# Nanobody mutations against 7-cyano-7-deazaguanine reductase

The target is 7-cyano-7-deazaguanine reductase from Laceyella.

Target sequence: MTYTKDRNLYPIQNQSRLTFYRRQSILKSINNQNSDTNYFVKITYPIFFGIPSITEPSKFYSIFINYVPDKKLIEKESLKQYLLSYQSYVDVHQNCIDIILKDLVNTYNPRYMEISFSSYHQKRFSVNPYVNYGKPETRWEQFAELRLTHLESFLSN

Starting nanobody, numbered sequentially along its chain: QVQLVESGGGLVQAGDSLRLSCAASGRSIRFYAMGWFRQALGKEREFVAVINRKGDSTYYTDSVKGRFTISRDNAKNTVYLQMNSLKPEDTAVYYCARLLSASSAYFREPSDADYWGQGTQVTVSS

All structures and binding outcomes here are computed rather than measured.

## CDR3 and CDR2

Can I order S101L/S111D without worrying about losing binding?

Result: No, binding likely drops sharply against the starting design, our first reference. In CDR3, Ser101 grazes target Leu101, Val131, Asn132 and Leu148, while leucine brushes only target Leu101 and Asn132. Binder position 111 has no lasting contact either way. The nanobody shifts, bringing its Tyr106 against target Tyr10, perhaps because the larger leucine fits poorly.

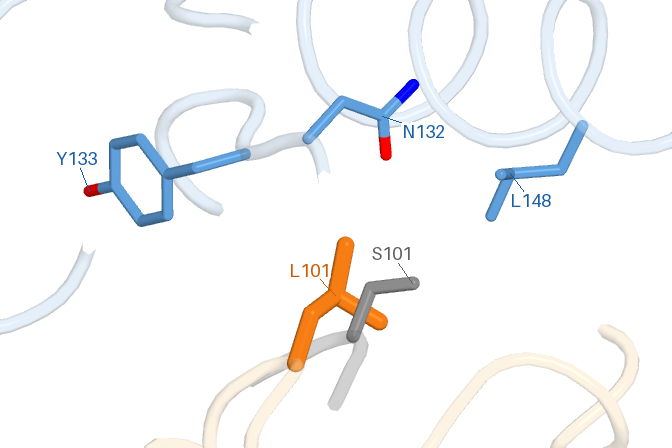
S101L near target Asn132, Tyr133 and Leu148, with the old side chain gray, the new one orange and target residues blue. Each close-up shows one of several predicted models, with close polar atoms joined by dashes; only those that persist from model to model count as bonds in the text.

How would binding shift if the nanobody took on Y59W/S104D?

Result: It would likely weaken greatly. In the reference, CDR2's Tyr59 skims target Lys5 and CDR3's Ser104 hydrogen-bonds to target Asp98. The candidate cannot be placed reliably, possibly because an aspartate at 104 repels that acidic partner.

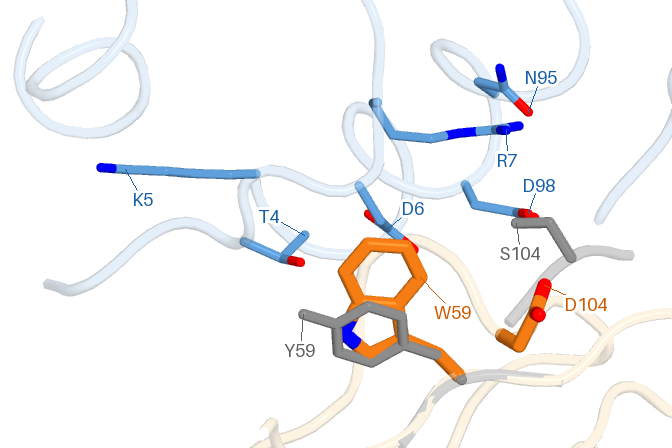
Y59W/S104D overlaid on the reference pose, with target Lys5, Asn95 and Asp98.

Would A102V/S103N be worth keeping?

Result: Yes, predicted binding improves, and this becomes the reference. CDR3's Val102 packs against target Asp98, which alanine hardly reached, while Asn103 gives up serine's hydrogen bonds to it. The added packing may outweigh that loss, though neither mutation is tested alone.

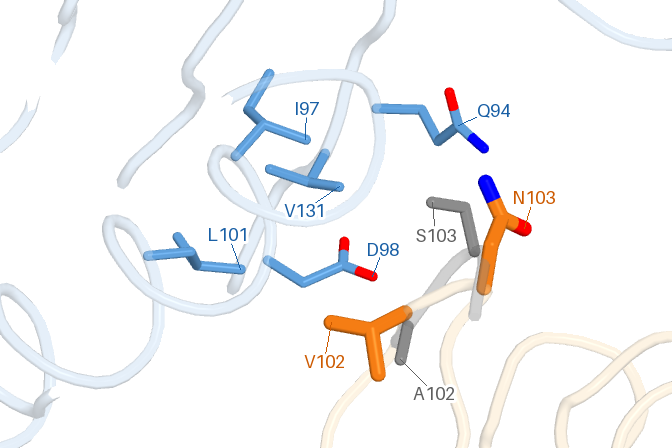
A102V/S103N with target Gln94, Ile97 and Asp98.

Briefly, what does R53K/R98N do to binding?

Result: It is predicted to impair it severely. CDR2's Arg53 only brushes target Leu148, but CDR3's Arg98 forms a salt bridge with target Glu141. Neutral asparagine cannot replace that charge pair, which may be why no dependable pose emerges.

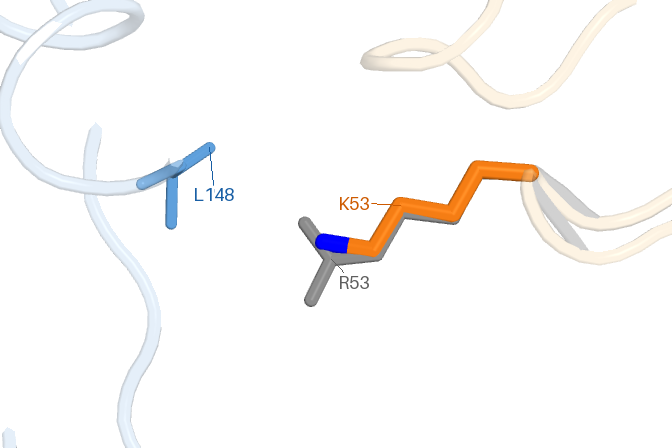
R53K overlaid on the reference pose beside target Leu148.

Can I order D56E/S101R without risking binding?

Result: No, binding likely drops. CDR2 position 56 has no stable contact before or after. Binder Arg101 rests on target Leu148 in place of serine's light touches, and the pose moves, again suggesting limited room for a large side chain.

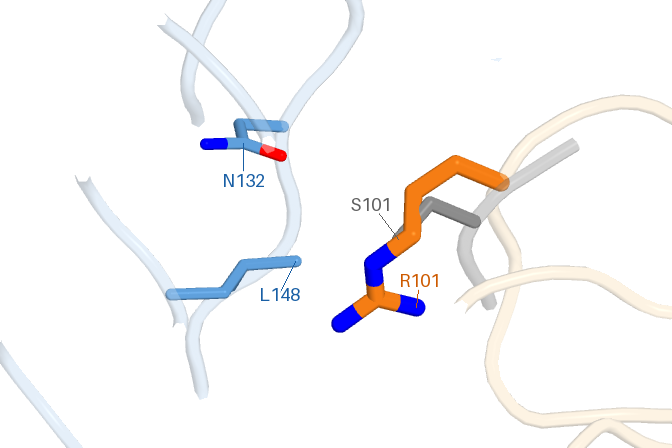
S101R with target Asn132 and Leu148.

## CDR1 and neighbouring loop positions

How would binding change with R27Y/Y32D?

Result: It would probably weaken greatly. CDR1's Arg27 forms salt bridges with target Glu141 and Glu145, and its Tyr32 hydrogen-bonds to the latter. The candidate has no trustworthy pose. Removing a positive charge and adding a negative one plausibly suits this acidic helix poorly.

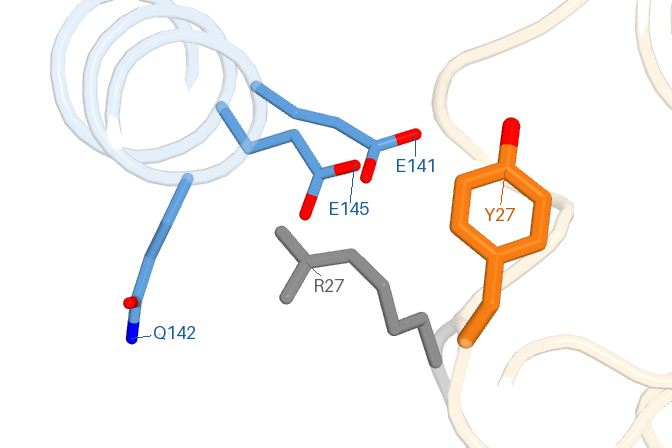
R27Y overlaid on the reference pose, with target Glu141, Gln142 and Glu145.

If F31R/F107I were adopted, would it be worth keeping?

Result: No, predicted binding declines steeply. CDR1's Phe31 lies against target Glu145, Leu148 and Thr149, and CDR3's Phe107 against target Asp98, Ile99 and Lys102. With both rings gone, the binder's placement is uncertain, suggesting that one or both provide important packing on these helices.

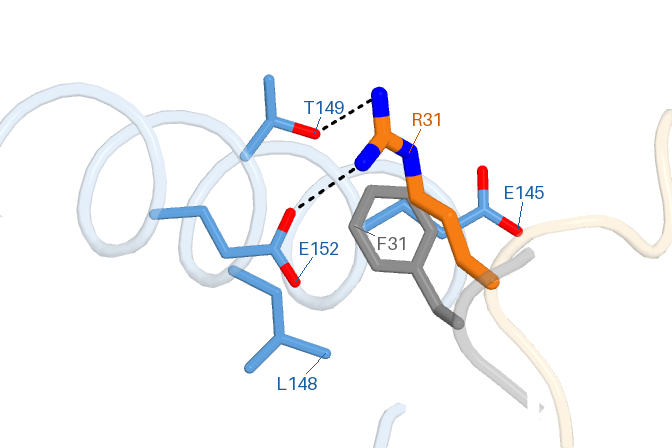
F31R with target Glu145, Leu148, Thr149 and Glu152.

In short, how does S101T/R108Y affect binding?

Result: It impairs modelled binding badly. In CDR3, Ser101 touches the target lightly, while Arg108 leans on target Leu9 and hydrogen-bonds to its backbone. No reliable pose remains. Losing arginine's bond or crowding from branched threonine could be responsible.

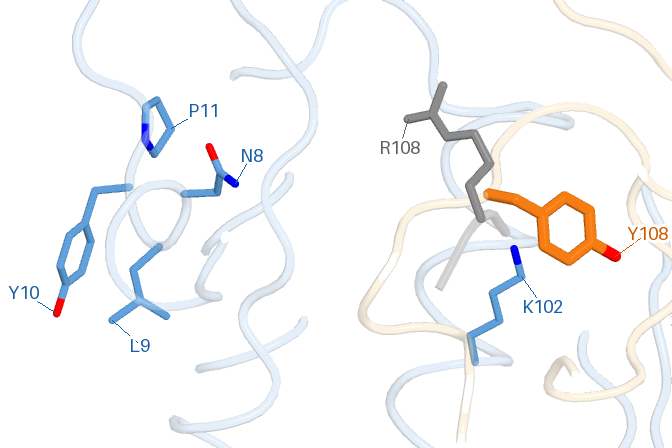
R108Y with target Asn8, Leu9, Tyr10 and Pro11.

Can I order S104T/E109S and expect to keep binding?

Result: No, binding likely falls a long way. Binder Ser104 hydrogen-bonds to target Asp98, whereas binder Glu109 merely grazes target Leu9. The candidate's pose is unresolved. Threonine keeps a hydroxyl, so its extra methyl group or the charge lost at 109 may be the difficulty.

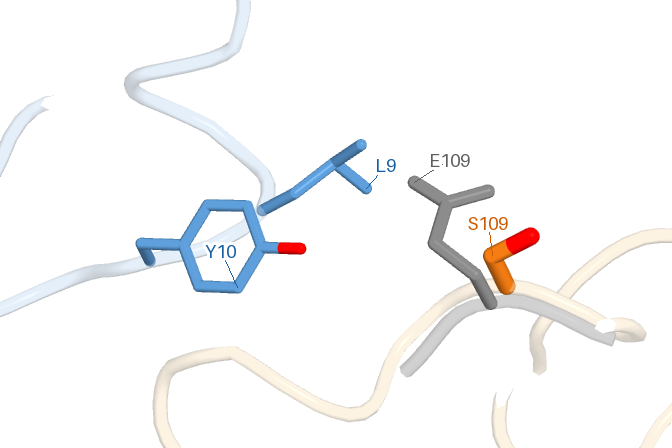
E109S overlaid on the reference pose, with target Leu9 and Tyr10.

How would binding respond to F31I/E109Q?

Result: It would likely weaken markedly. The candidate cannot be positioned with confidence. Isoleucine is hydrophobic but may not reproduce binder Phe31's broad packing on target Glu145, Leu148 and Thr149. Binder Glu109 again loses its charge, so the cause stays open.

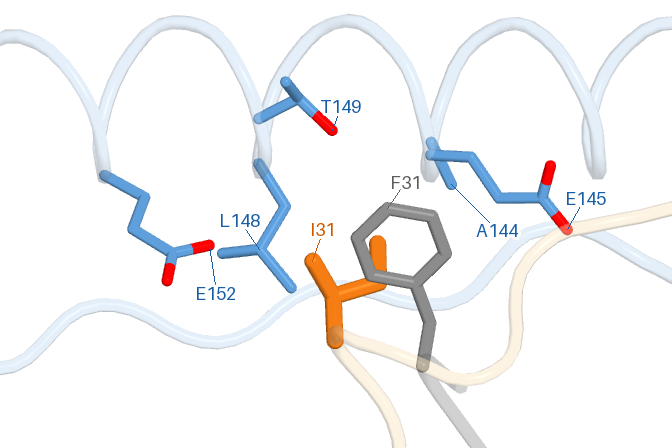
F31I with target Glu145, Leu148 and Thr149.

Is Y59M/F107D worth adopting?

Result: No, computed binding declines sharply. Binder Tyr59 only skims target Asn8, while binder Phe107 covers target Asp98, Ile99 and Lys102. No convincing pose is found, plausibly because aspartate removes the ring and puts a negative charge near target Asp98.

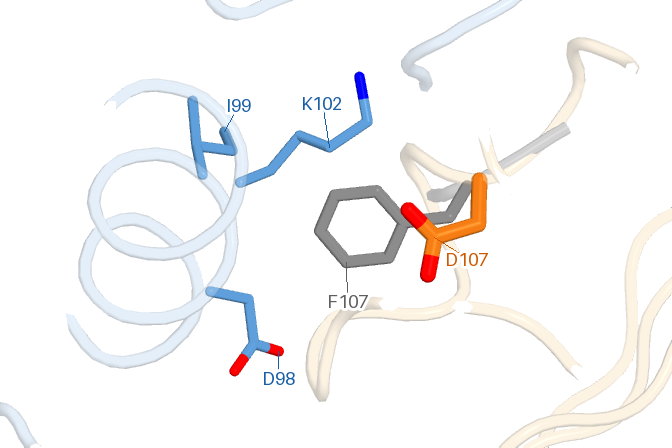
F107D overlaid on the reference pose, with target Asp98, Ile99 and Lys102.

Briefly, what about R30L/S57Y and binding?

Result: It is expected to impair it greatly. Leucine removes CDR1 Arg30's salt bridge to target Glu152, and CDR2 position 57 still has no lasting contact. In the shifted pose, binder Arg53 takes over that bridge, but binder Ser104 loses its backbone hydrogen bond to target Asp98. Arg30 may therefore help align the nanobody.

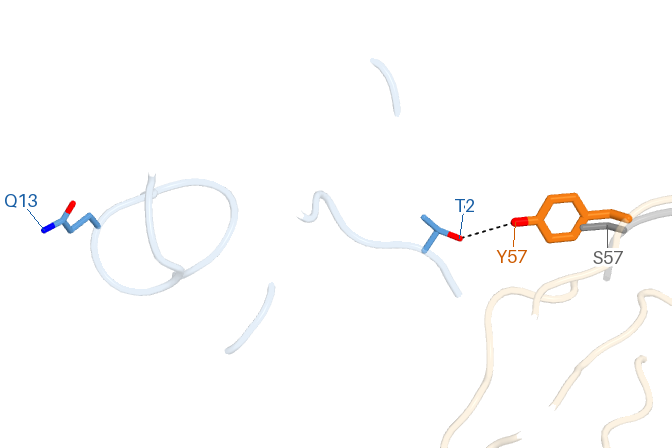
S57Y with target Thr2 and Gln13.

## Along CDR3

Can I order A105L/Y106L without worrying about losing binding?

Result: Yes, binding is predicted to improve, and this becomes the reference, retaining A102V/S103N. Binder Tyr106 packs against target Tyr10, Pro11 and Asn95, hydrogen-bonding to the last, whereas leucine sits on target Ile99. Binder position 105 makes no steady contact either way. Binder Arg98 gains a salt bridge to target Glu145, and binder Leu100 leaves target Tyr133. The hydrophobic pairing and added bridge may explain the gain, but credit belongs to the two mutations together.

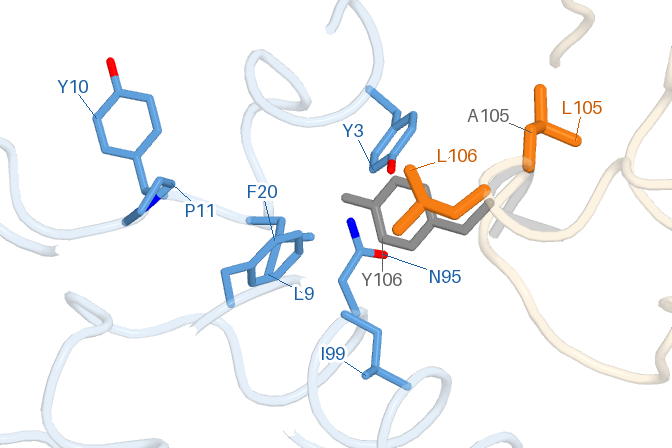
A105L/Y106L with target Tyr10, Pro11, Asn95 and Ile99.

How would binding shift if this reference took on S101L/S111D?

Result: It would likely weaken. Binder Leu101 packs against target Leu148, which serine only grazed, and binder Leu100 regains target Tyr133. Binder position 111 brushes target Lys102 either way. These contacts do not explain the decline.

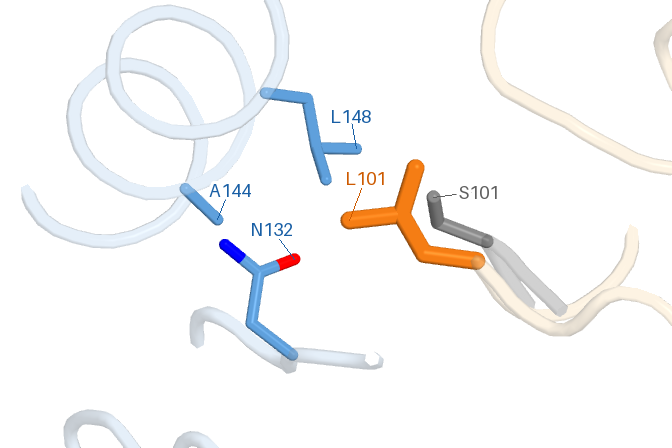
S101L with target Asn132, Ala144 and Leu148.

Would R108N/S111D be worth keeping?

Result: No, predicted binding declines. Binder position 108 now has no stable contact as either residue. Binder Asp111 gains a backbone hydrogen bond to target Lys102, and binder Gln1 meets target Glu137. Contacts do not account for the loss, though a more negative binder may suit this acidic site less well.

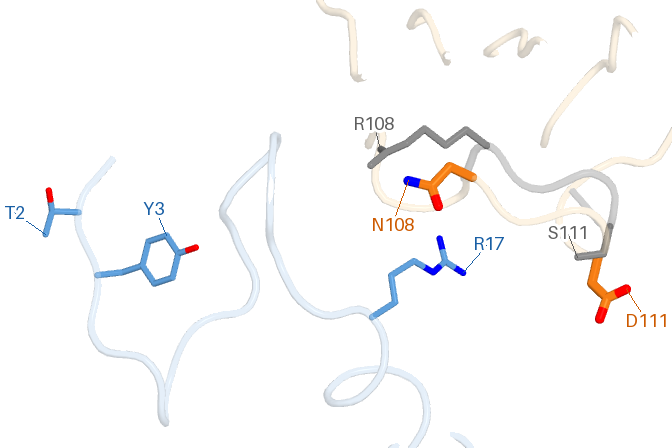
R108N/S111D with target Thr2, Tyr3 and Arg17.

In brief, what does L100F/F107D do to binding?

Result: It severely impairs predicted binding. Binder Phe100 keeps leucine's contact with target Lys102 and adds target Tyr133, but Asp107 loses all of binder Phe107's packing. The pose moves, pairing binder Arg53 with target Glu152 and taking binder Val102 off target Asp98. The missing ring at 107 is again a plausible cause.

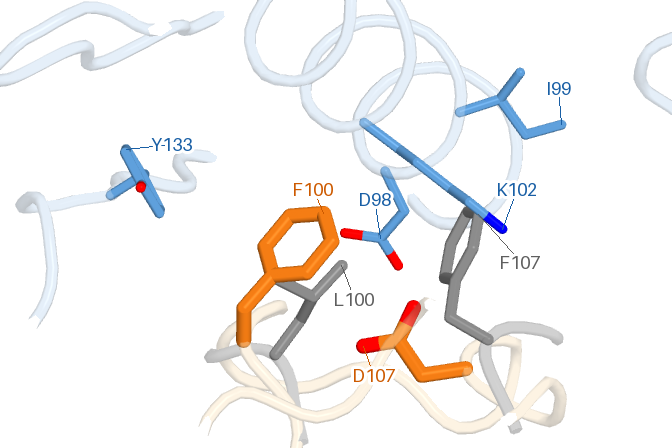
L100F/F107D with target Asp98, Ile99, Lys102 and Tyr133.

Can I order S101L/R108N without sacrificing binding?

Result: No, binding likely drops sharply. Binder Leu101 again trades serine's light touches for packing on target Leu148, binder Leu100 regains target Tyr133, and position 108 stays without a steady partner. Binder Asp114 also comes close to target Glu141, and their repulsion may outweigh the packing.

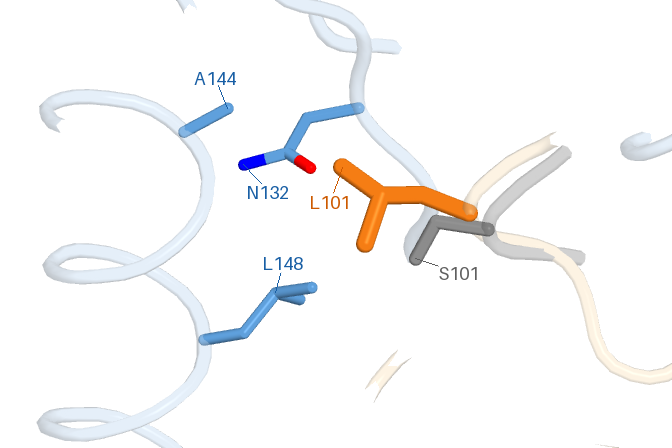
S101L beside target Asn132, Ala144 and Leu148.

## The whole interface

The best design carries A102V/S103N/A105L/Y106L. It is predicted to bind better than the start, with moderate confidence in its modelled interface.

Final sequence: QVQLVESGGGLVQAGDSLRLSCAASGRSIRFYAMGWFRQALGKEREFVAVINRKGDSTYYTDSVKGRFTISRDNAKNTVYLQMNSLKPEDTAVYYCARLLSVNSLLFREPSDADYWGQGTQVTVSS

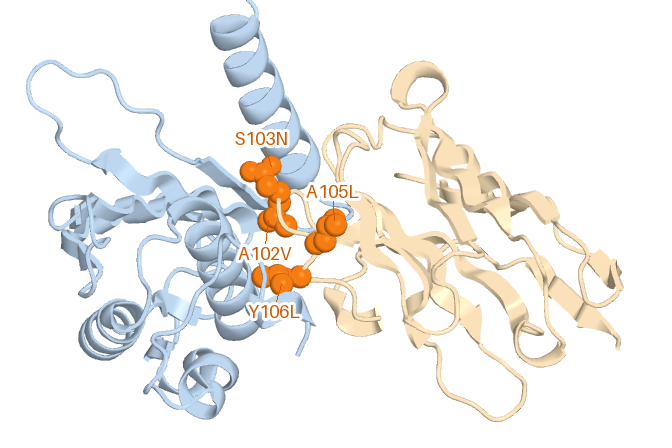
The final complex, with the target pale blue, the binder pale orange and the side chains changed from the start as orange spheres.

What does this target want from a binder?

Along the target helix bearing Glu141, Glu145 and Glu152, the predictions favor positive charge and aromatic rings. Binder Arg27, Arg30 and Arg98 supply salt bridges, Tyr32 and Tyr115 hydrogen bonds, and Phe31 packing.

Around target Asp98, Ile99 and Lys102, they favor hydrophobic side chains from binder Leu100, Val102, Leu106 and Phe107. Binder Asn103 and Ser104 add backbone hydrogen bonds to target Asp98 in the final model, and binder Asp112 pairs with target Lys102.

The predictions discourage removing the binder's bridging arginines or the rings at 31 and 107, enlarging Ser101 or Ser104, and introducing aspartate at 32, 104, 107 or 111. Because every candidate changes two residues, these preferences for single positions remain inferences.